User: The target is the hydroxylating subunit beta of a bacterial dioxygenase system.

Target sequence: MTDTTTTDTVTTDTEYVAAGRDLWWEIQDFFFMEADLLDTRQFDAWLALLHPQIEYRMPLARNVRRDQRDHEYTRPGESAWFDEGIETLSQRVAQINTGIHWAEEPASRISHLITNVRVFVPRGACAEPERVQAHSRFLVYQNRLQTETNLLVGRREDLLLRVDGQWRIRRRLILLNQNVLTAKALTTFF

Starting minibinder: ESFEELVLRMMLELIEKIEEARRAGDEEKARRYRQAKWQLIDLAADGALSDEELEEAFEEMLEAIQ

Here is the predicted structure of the unmutated complex.
């Protein structure tokens, strides 16, 4: 039932409104479970949460004047720190699973703290919608050995689709609050 | 130039090559550069290589794709 013909192309002209409490809780639980998978290094299980046509993007950031905020981040089709589909994300997980490349040996202790979750549905959506937009904030804490600590703060804008009764990430936009200055910031999934 | 600045410069070079390959319609080459970007991230994060060794590994990755 993973149907690539479901309408994953969304016009933004439709008004979105806040979801009710039950759906909001459901999506929050999904994000908490996802964070658990990543923090316990269950990367194959994490891949199963991804839609086969996932768009996973972390754009480059620019320092812009207030009147040019539309250009603060690169757009789709422009350069990005990450602009990945299921194939390259799967290859990354396979690479991690080999342990041959450095790839966190010994592994960092990592925590994904997901918070400030907001969930939106199209106005007039039924009680069991097939798609939601979700915004979240993240703090990713990474500690290696005794002395090395990294903190990554930002937000995500997600399109989630219900596929066979389960939520799948169809699109994830990752907006980091800082320029990426270290390779370790880029070793984790967001 | 610090180590982190060196790595950032290498990352930006790979990003540019990915974009060039996509504009040329060469999606396989773009895919290979995306893989190289992940490899660079891992090598730099590991910290076992000197700057010179990392530069040599990076050039070898680029030569293998070009």
């Amino acid at each position: 039932m993973t149907d690539t013909t479901t309408t994953d192309t969304v016009t933004t002209d439709t008004e979105y409104v806040a979801a009710g409490r039950d759906l909001w809780w459901e999506i929050q639980d999904f994000f908490f479970m996802e964070a658990d998978l990543l923090d316990t290094r269950q990367f194959d299980a994490w891949l199963a949460l991804l839609h086969p046509q996932i768009e996973y993007r972390m754009p480059l950031a620019r320092n812009v004047r207030r009147d040019q905020r539309d250009h603060e981040y690169t757009r789709p089709g422009e350069s990005a720190w990450f602009d990945e589909g299921i194939e390259t994300l799967s290859q990354r997980v396979a690479q991690i699973n080999t342990g041959i490349h450095w790839a966190e040996e010994p592994a960092s202790r990592i925590s994904h703290l997901i918070t400030n979750v907001r969930v939106f549905v199209p106005r007039g959506a039924c009680a069991e919608p097939e798609r939601v937009q979700a915004h979240s904030r993240f703090l990713v804490y990474q500690n290696r050995l005794q002395t090395e600590t990294n903190l990554l703060v930002g937000r995500r804008e997600d399109l989630l689709l219900r596929v066979d009764g389960q939520w799948r990430i169809r699109r994830r936009l990752i907006l980091l609050n800082q320029n990426v200055l270290t390779a370790k910031a880029l070793t984790t999934f967001f | 130039e610090s180590f982190e600045e060196l790595v950032l410069r290498m990352m930006l070079e790979l990003i540019e090559k990915i974009e060039e390959a996509r504009r040329a319609g060469d999606e396989e080459k773009a895919r290979r550069y995306r893989q190289a970007k992940w490899q660079l991230i891992d090598l730099a994060a590991d910290g076992a290589l000197s700057d010179e060794e990392l530069e040599e590994a990076f050039e070898e990755m680029l030569e293998a794709i070009q």

Structures and binding changes alike come from a computer's predictions for each variant, not from measurements.

What does A45I do in the first round?

Expert: A45I is predicted to bind worse than the starting design, which remains the running best. In binder helix 2, A45 rests against target A183 and K184, and its backbone hydrogen-bonds to target R144. Isoleucine trades all this for contact with target T187, suggesting that a branched side chain is too bulky here.

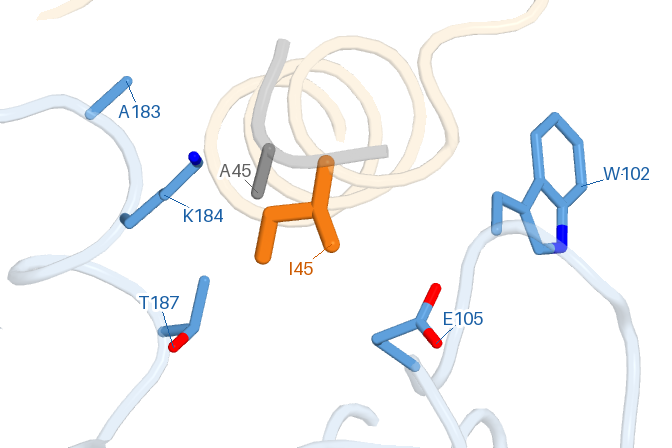
A45I, with the old side chain in gray, the new in orange, and target residues including A183, K184 and T187 in blue. Dashes in these pictures mark polar contacts in a single prediction; only those that persist from model to model count as bonds in the text.

User: What about Q35G?

Expert: Predicted binding is about the same with Q35G. The helix 2 glutamine only grazes target Q91, so there is apparently little to lose when glycine leaves no lasting contact.

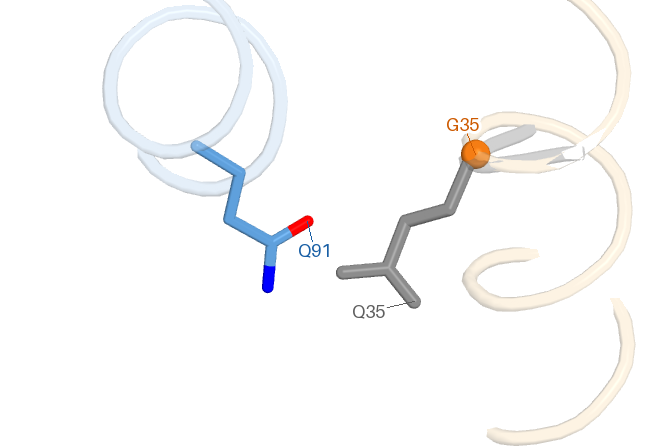
Q35G beside target Q91.

User: And E4L, in helix 1?

Expert: E4L makes no real difference to predicted binding. Glutamate lies against target T182, which leucine only brushes, so that contact seems dispensable.

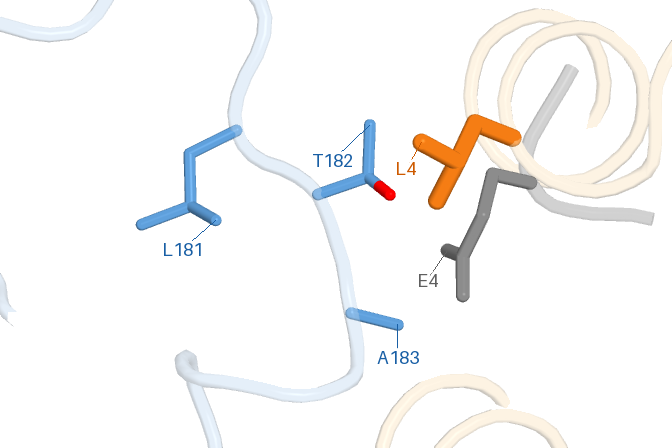
E4L with target L181, T182 and A183.

User: How does I41D fare?

Expert: The I41D variant is predicted to bind worse. From helix 2, isoleucine nestles against target F82, L186 and T187. Aspartate keeps the latter two and hydrogen-bonds to the T187 backbone, but loses F82. The new bond probably cannot repay the cost of putting a charge in a greasy patch.

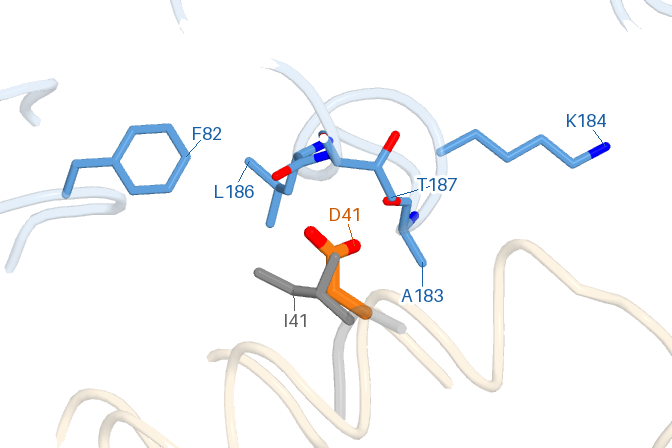
I41D among target F82, L186 and T187.

User: What happens with K37Y?

Expert: K37Y leaves predicted binding about level. Tyrosine preserves this helix 2 position's hydrogen bond to the target W81 backbone but gives up the salt bridge to target E84. Binder R34 now pairs with E84, which may compensate.

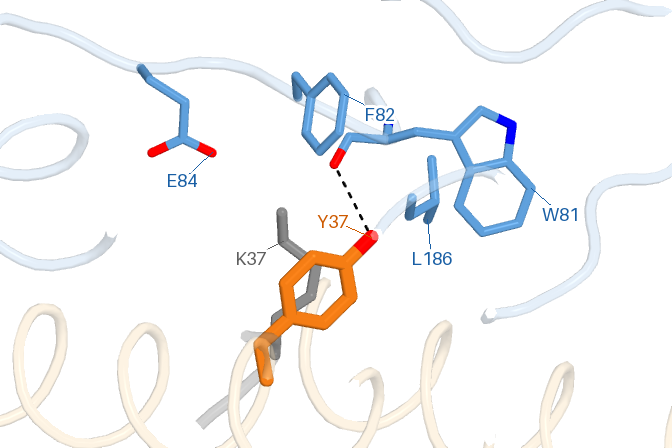
K37Y near target W81, F82 and E84.

User: What does A44Y do?

Expert: A44Y is expected to bind about as well as the running best. The helix 2 alanine hardly reaches target A183, whereas tyrosine contacts target A183, K184 and T187 and hydrogen-bonds to K184. Losses elsewhere may cancel the gain: binder M11 leaves target W81, and binder I41 leaves target F82.

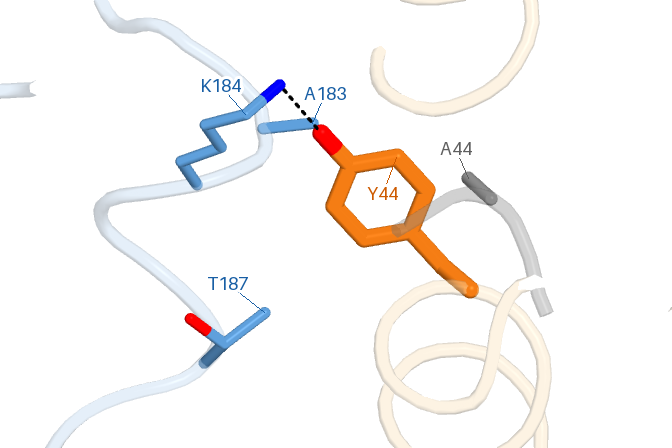
A44Y with target A183, K184 and T187.

User: And the mutation M11R?

Expert: With M11R, the design is predicted to bind worse. Methionine in helix 1 leans on target W81. Arginine retains that contact and adds target L181, hydrogen-bonding to its backbone. These contacts do not explain the decline, though a charge may be poorly suited to such hydrophobic neighbors.

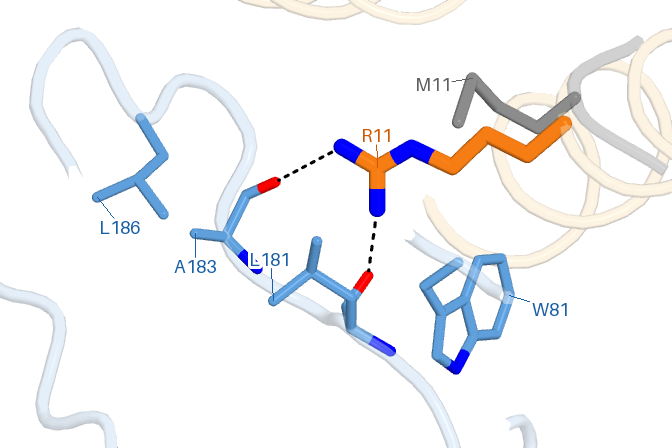
M11R alongside target W81, L181 and L186.

User: What comes of D46N?

Expert: The prediction for D46N is essentially unchanged. Aspartate in helix 2 skims target R144, and asparagine makes only glancing contact with target A103, E105 and R144. The negative charge seems unimportant here.

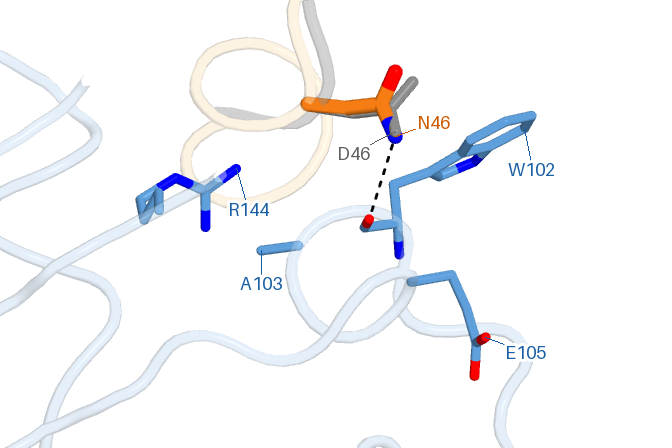
D46N near target A103, E105 and R144.

User: How about A45P?

Expert: A45P is predicted to bind worse. Proline meets target A103 but loses alanine's contacts with target A183 and K184 and its backbone bond to target R144. Proline may distort the helix, although isoleucine lost the same contacts, which points to a shared problem of fit.

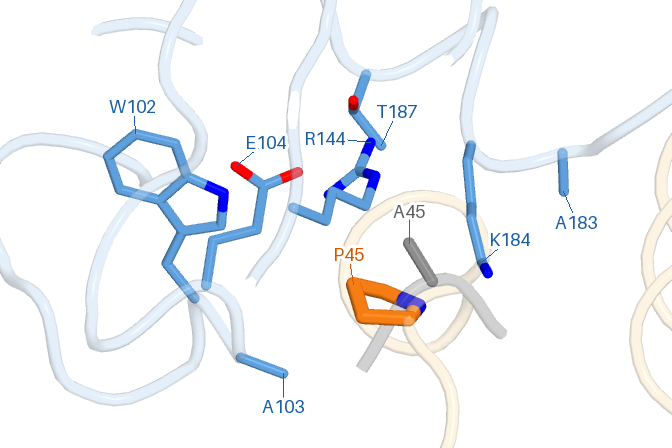
A45P with target A103, R144, A183 and K184.

User: What does the round with A44R show?

Expert: Predicted binding gets worse with A44R. Where alanine scarcely met the target, arginine hydrogen-bonds to the backbones of target L181 and A183 and presses against target K184. Since bulky tyrosine was tolerated, the trouble may be a positive charge beside that lysine.

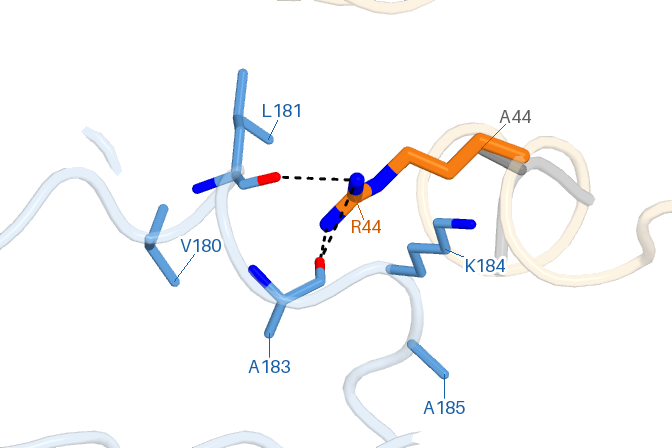
A44R beside target L181, A183 and K184.

User: And I41K?

Expert: I41K is predicted to bind far worse, so the starting design is still the running best. No reliable bound arrangement emerges, leaving lysine's contacts unknown. Both charges have now fared poorly here, which suggests that target F82, L186 and T187 need a hydrophobic partner.

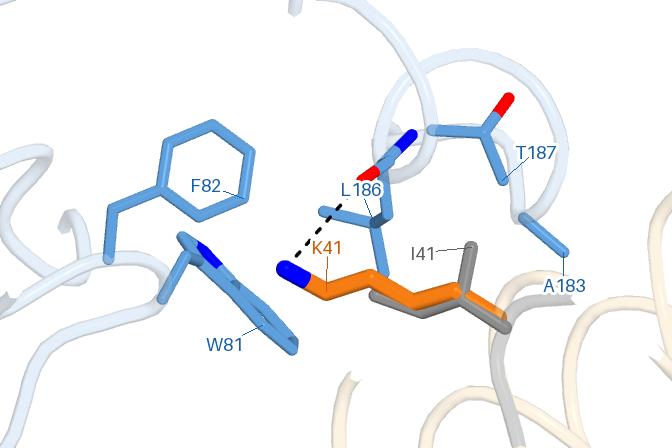
I41K with target F82, L186 and T187.

User: What about Q35M?

Expert: Q35M is predicted to bind far better and becomes the running best. Glutamine only grazed target Q91, but methionine lies across T88, Q91 and Q95 on a target helix. Binder R31 also gains packing and a hydrogen bond with target Q91. A flexible, nonpolar chain probably fits against the carbon portions of these polar residues, using a surface that glutamine and glycine left largely uncovered.

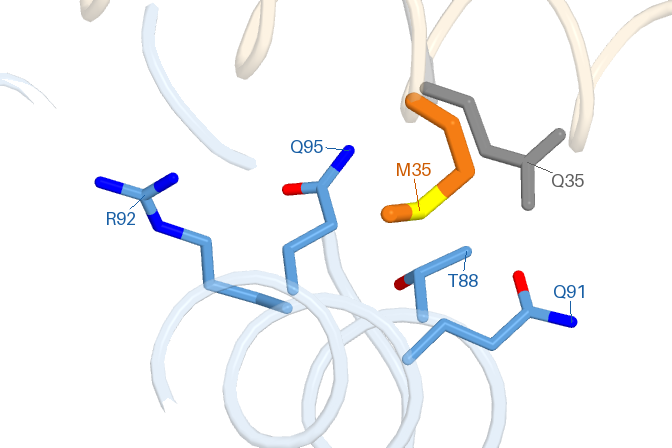
Q35M alongside target T88, Q91 and Q95.

User: With Q35M carried forward, what does D51N do?

Expert: Adding D51N has little effect on predicted binding. The position is in binder helix 3, where neither residue keeps in contact with the target.

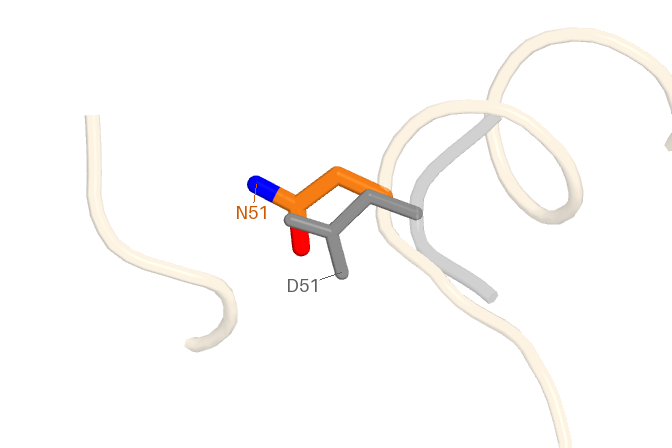
D51N, with no target residue near enough to draw.

User: How does D42Y turn out?

Expert: The design with D42Y is predicted to bind much worse. Aspartate in helix 2 forms a salt bridge with target R92 and touches target W102. Tyrosine loses both and settles against target Q95 and H101, which apparently cannot replace the charge pair.

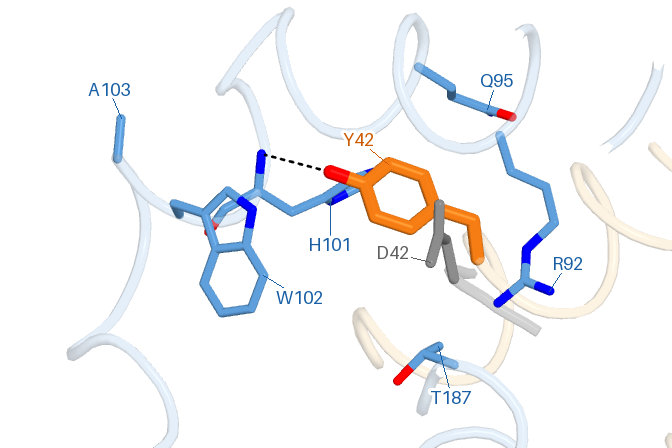
D42Y among target R92, Q95, H101 and W102.

User: And E19D?

Expert: E19D is predicted to bind better, and it joins Q35M in the running best. The helix 1 glutamate rested on target S79 and hydrogen-bonded to both its side chain and backbone. Aspartate keeps just the side-chain bond. The contacts alone do not explain the gain, but a shorter chain may lose less freedom on binding.

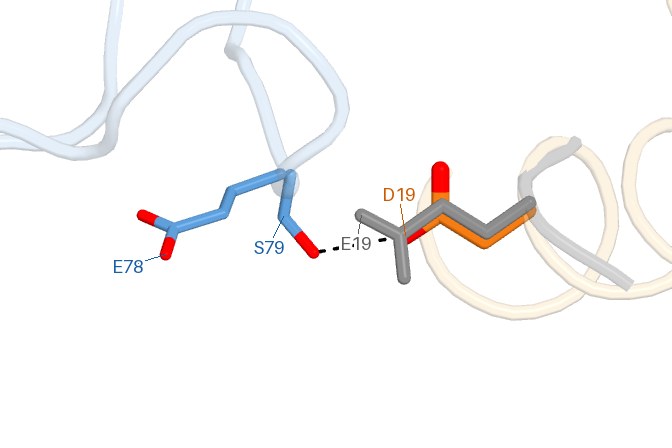
E19D beside target E78 and S79.

User: What does I15M do on that background?

Expert: I15M is predicted to bind worse and is not kept. Isoleucine in helix 1 sits against target S79 and W81, and methionine adds target L60 and A80. The wider reach does not account for the result; perhaps the stiffer isoleucine fits more snugly.

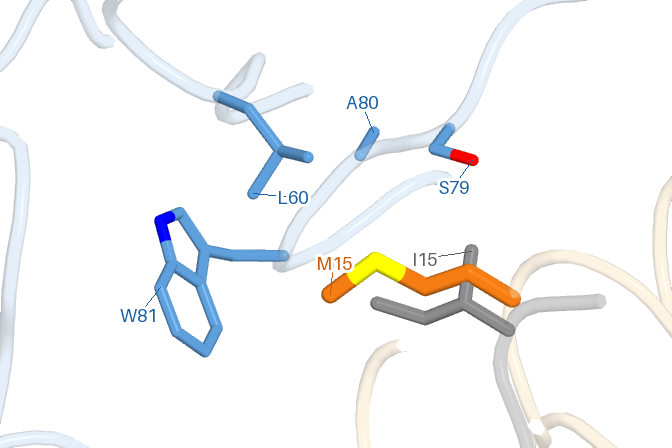
I15M with target L60, S79, A80 and W81.

User: What about D42Y now that E19D is present?

Expert: Once again, D42Y is predicted to bind far worse. Aspartate's salt bridge to target R92 and contacts with target W102 and A103 give way to contacts with target Q95, H101 and T187. Binder M35 also loses target Q95. The salt bridge disappears in both rounds, making its loss a likely cause.

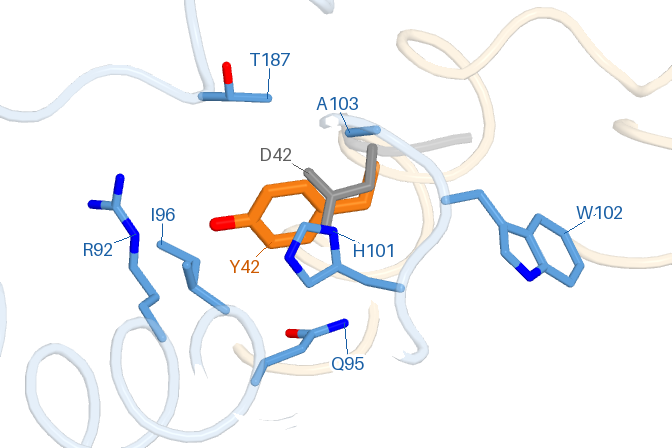
D42Y near target R92, Q95, H101 and T187.

User: And M35Q?

Expert: With M35Q, the design is predicted to bind far worse, so methionine stays. Glutamine holds on to target Q91 but loses target T88 and Q95, supporting the idea that spanning this helix matters even with binder D19 in place.

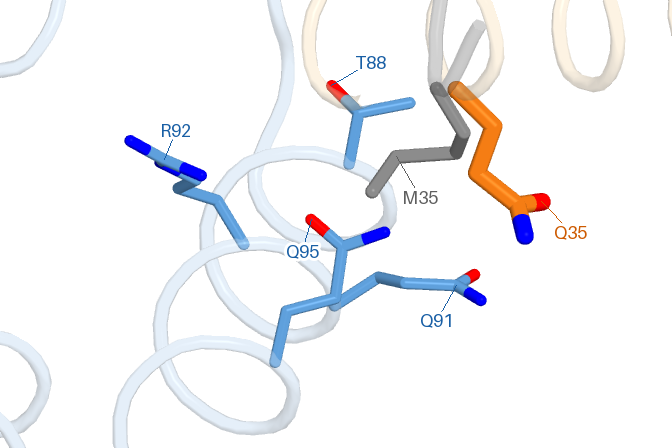
M35Q alongside target T88, Q91 and Q95.

User: Which design is best overall?

Expert: The one carrying E19D and Q35M, which is predicted to bind far better than the start.

Its sequence: ESFEELVLRMMLELIEKIDEARRAGDEEKARRYRMAKWQLIDLAADGALSDEELEEAFEEMLEAIQ

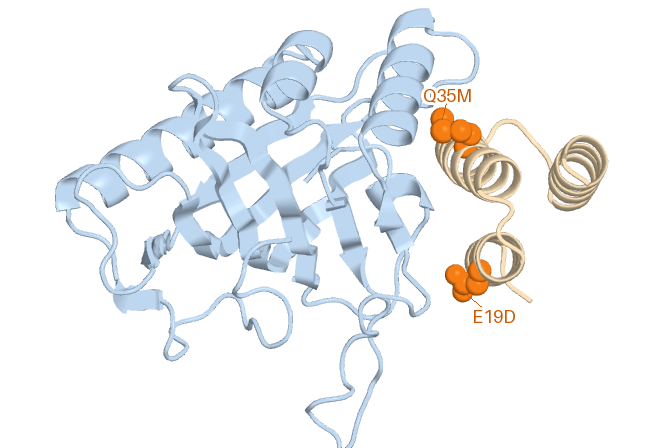
The final complex, with the target in pale blue, the binder in pale orange, and the E19D and Q35M side chains as orange spheres.

User: What does this target want from a binder?

Expert: The predictions favor a hydrophobic center. Binder L8, M11 and I15 gather on target W81, binder W38 meets target F82, R92 and F189, and binder I41 covers target F82, L186 and T187. Beside this, they favor methionine at binder position 35, stretched across target T88, Q91 and Q95.

Among polar contacts, they favor aspartate at binder 42 to pair with target R92, and aspartate over glutamate at binder 19 to bond with target S79. Small alanine suits binder 45, whose backbone reaches target R144. Binder positions 4, 37, 46 and 51 tolerate the mutations tried.

On the binder, the predictions argue against a charge at 41, arginine at 11 or 44, isoleucine or proline at 45, methionine at 15, and giving up the salt bridge at 42.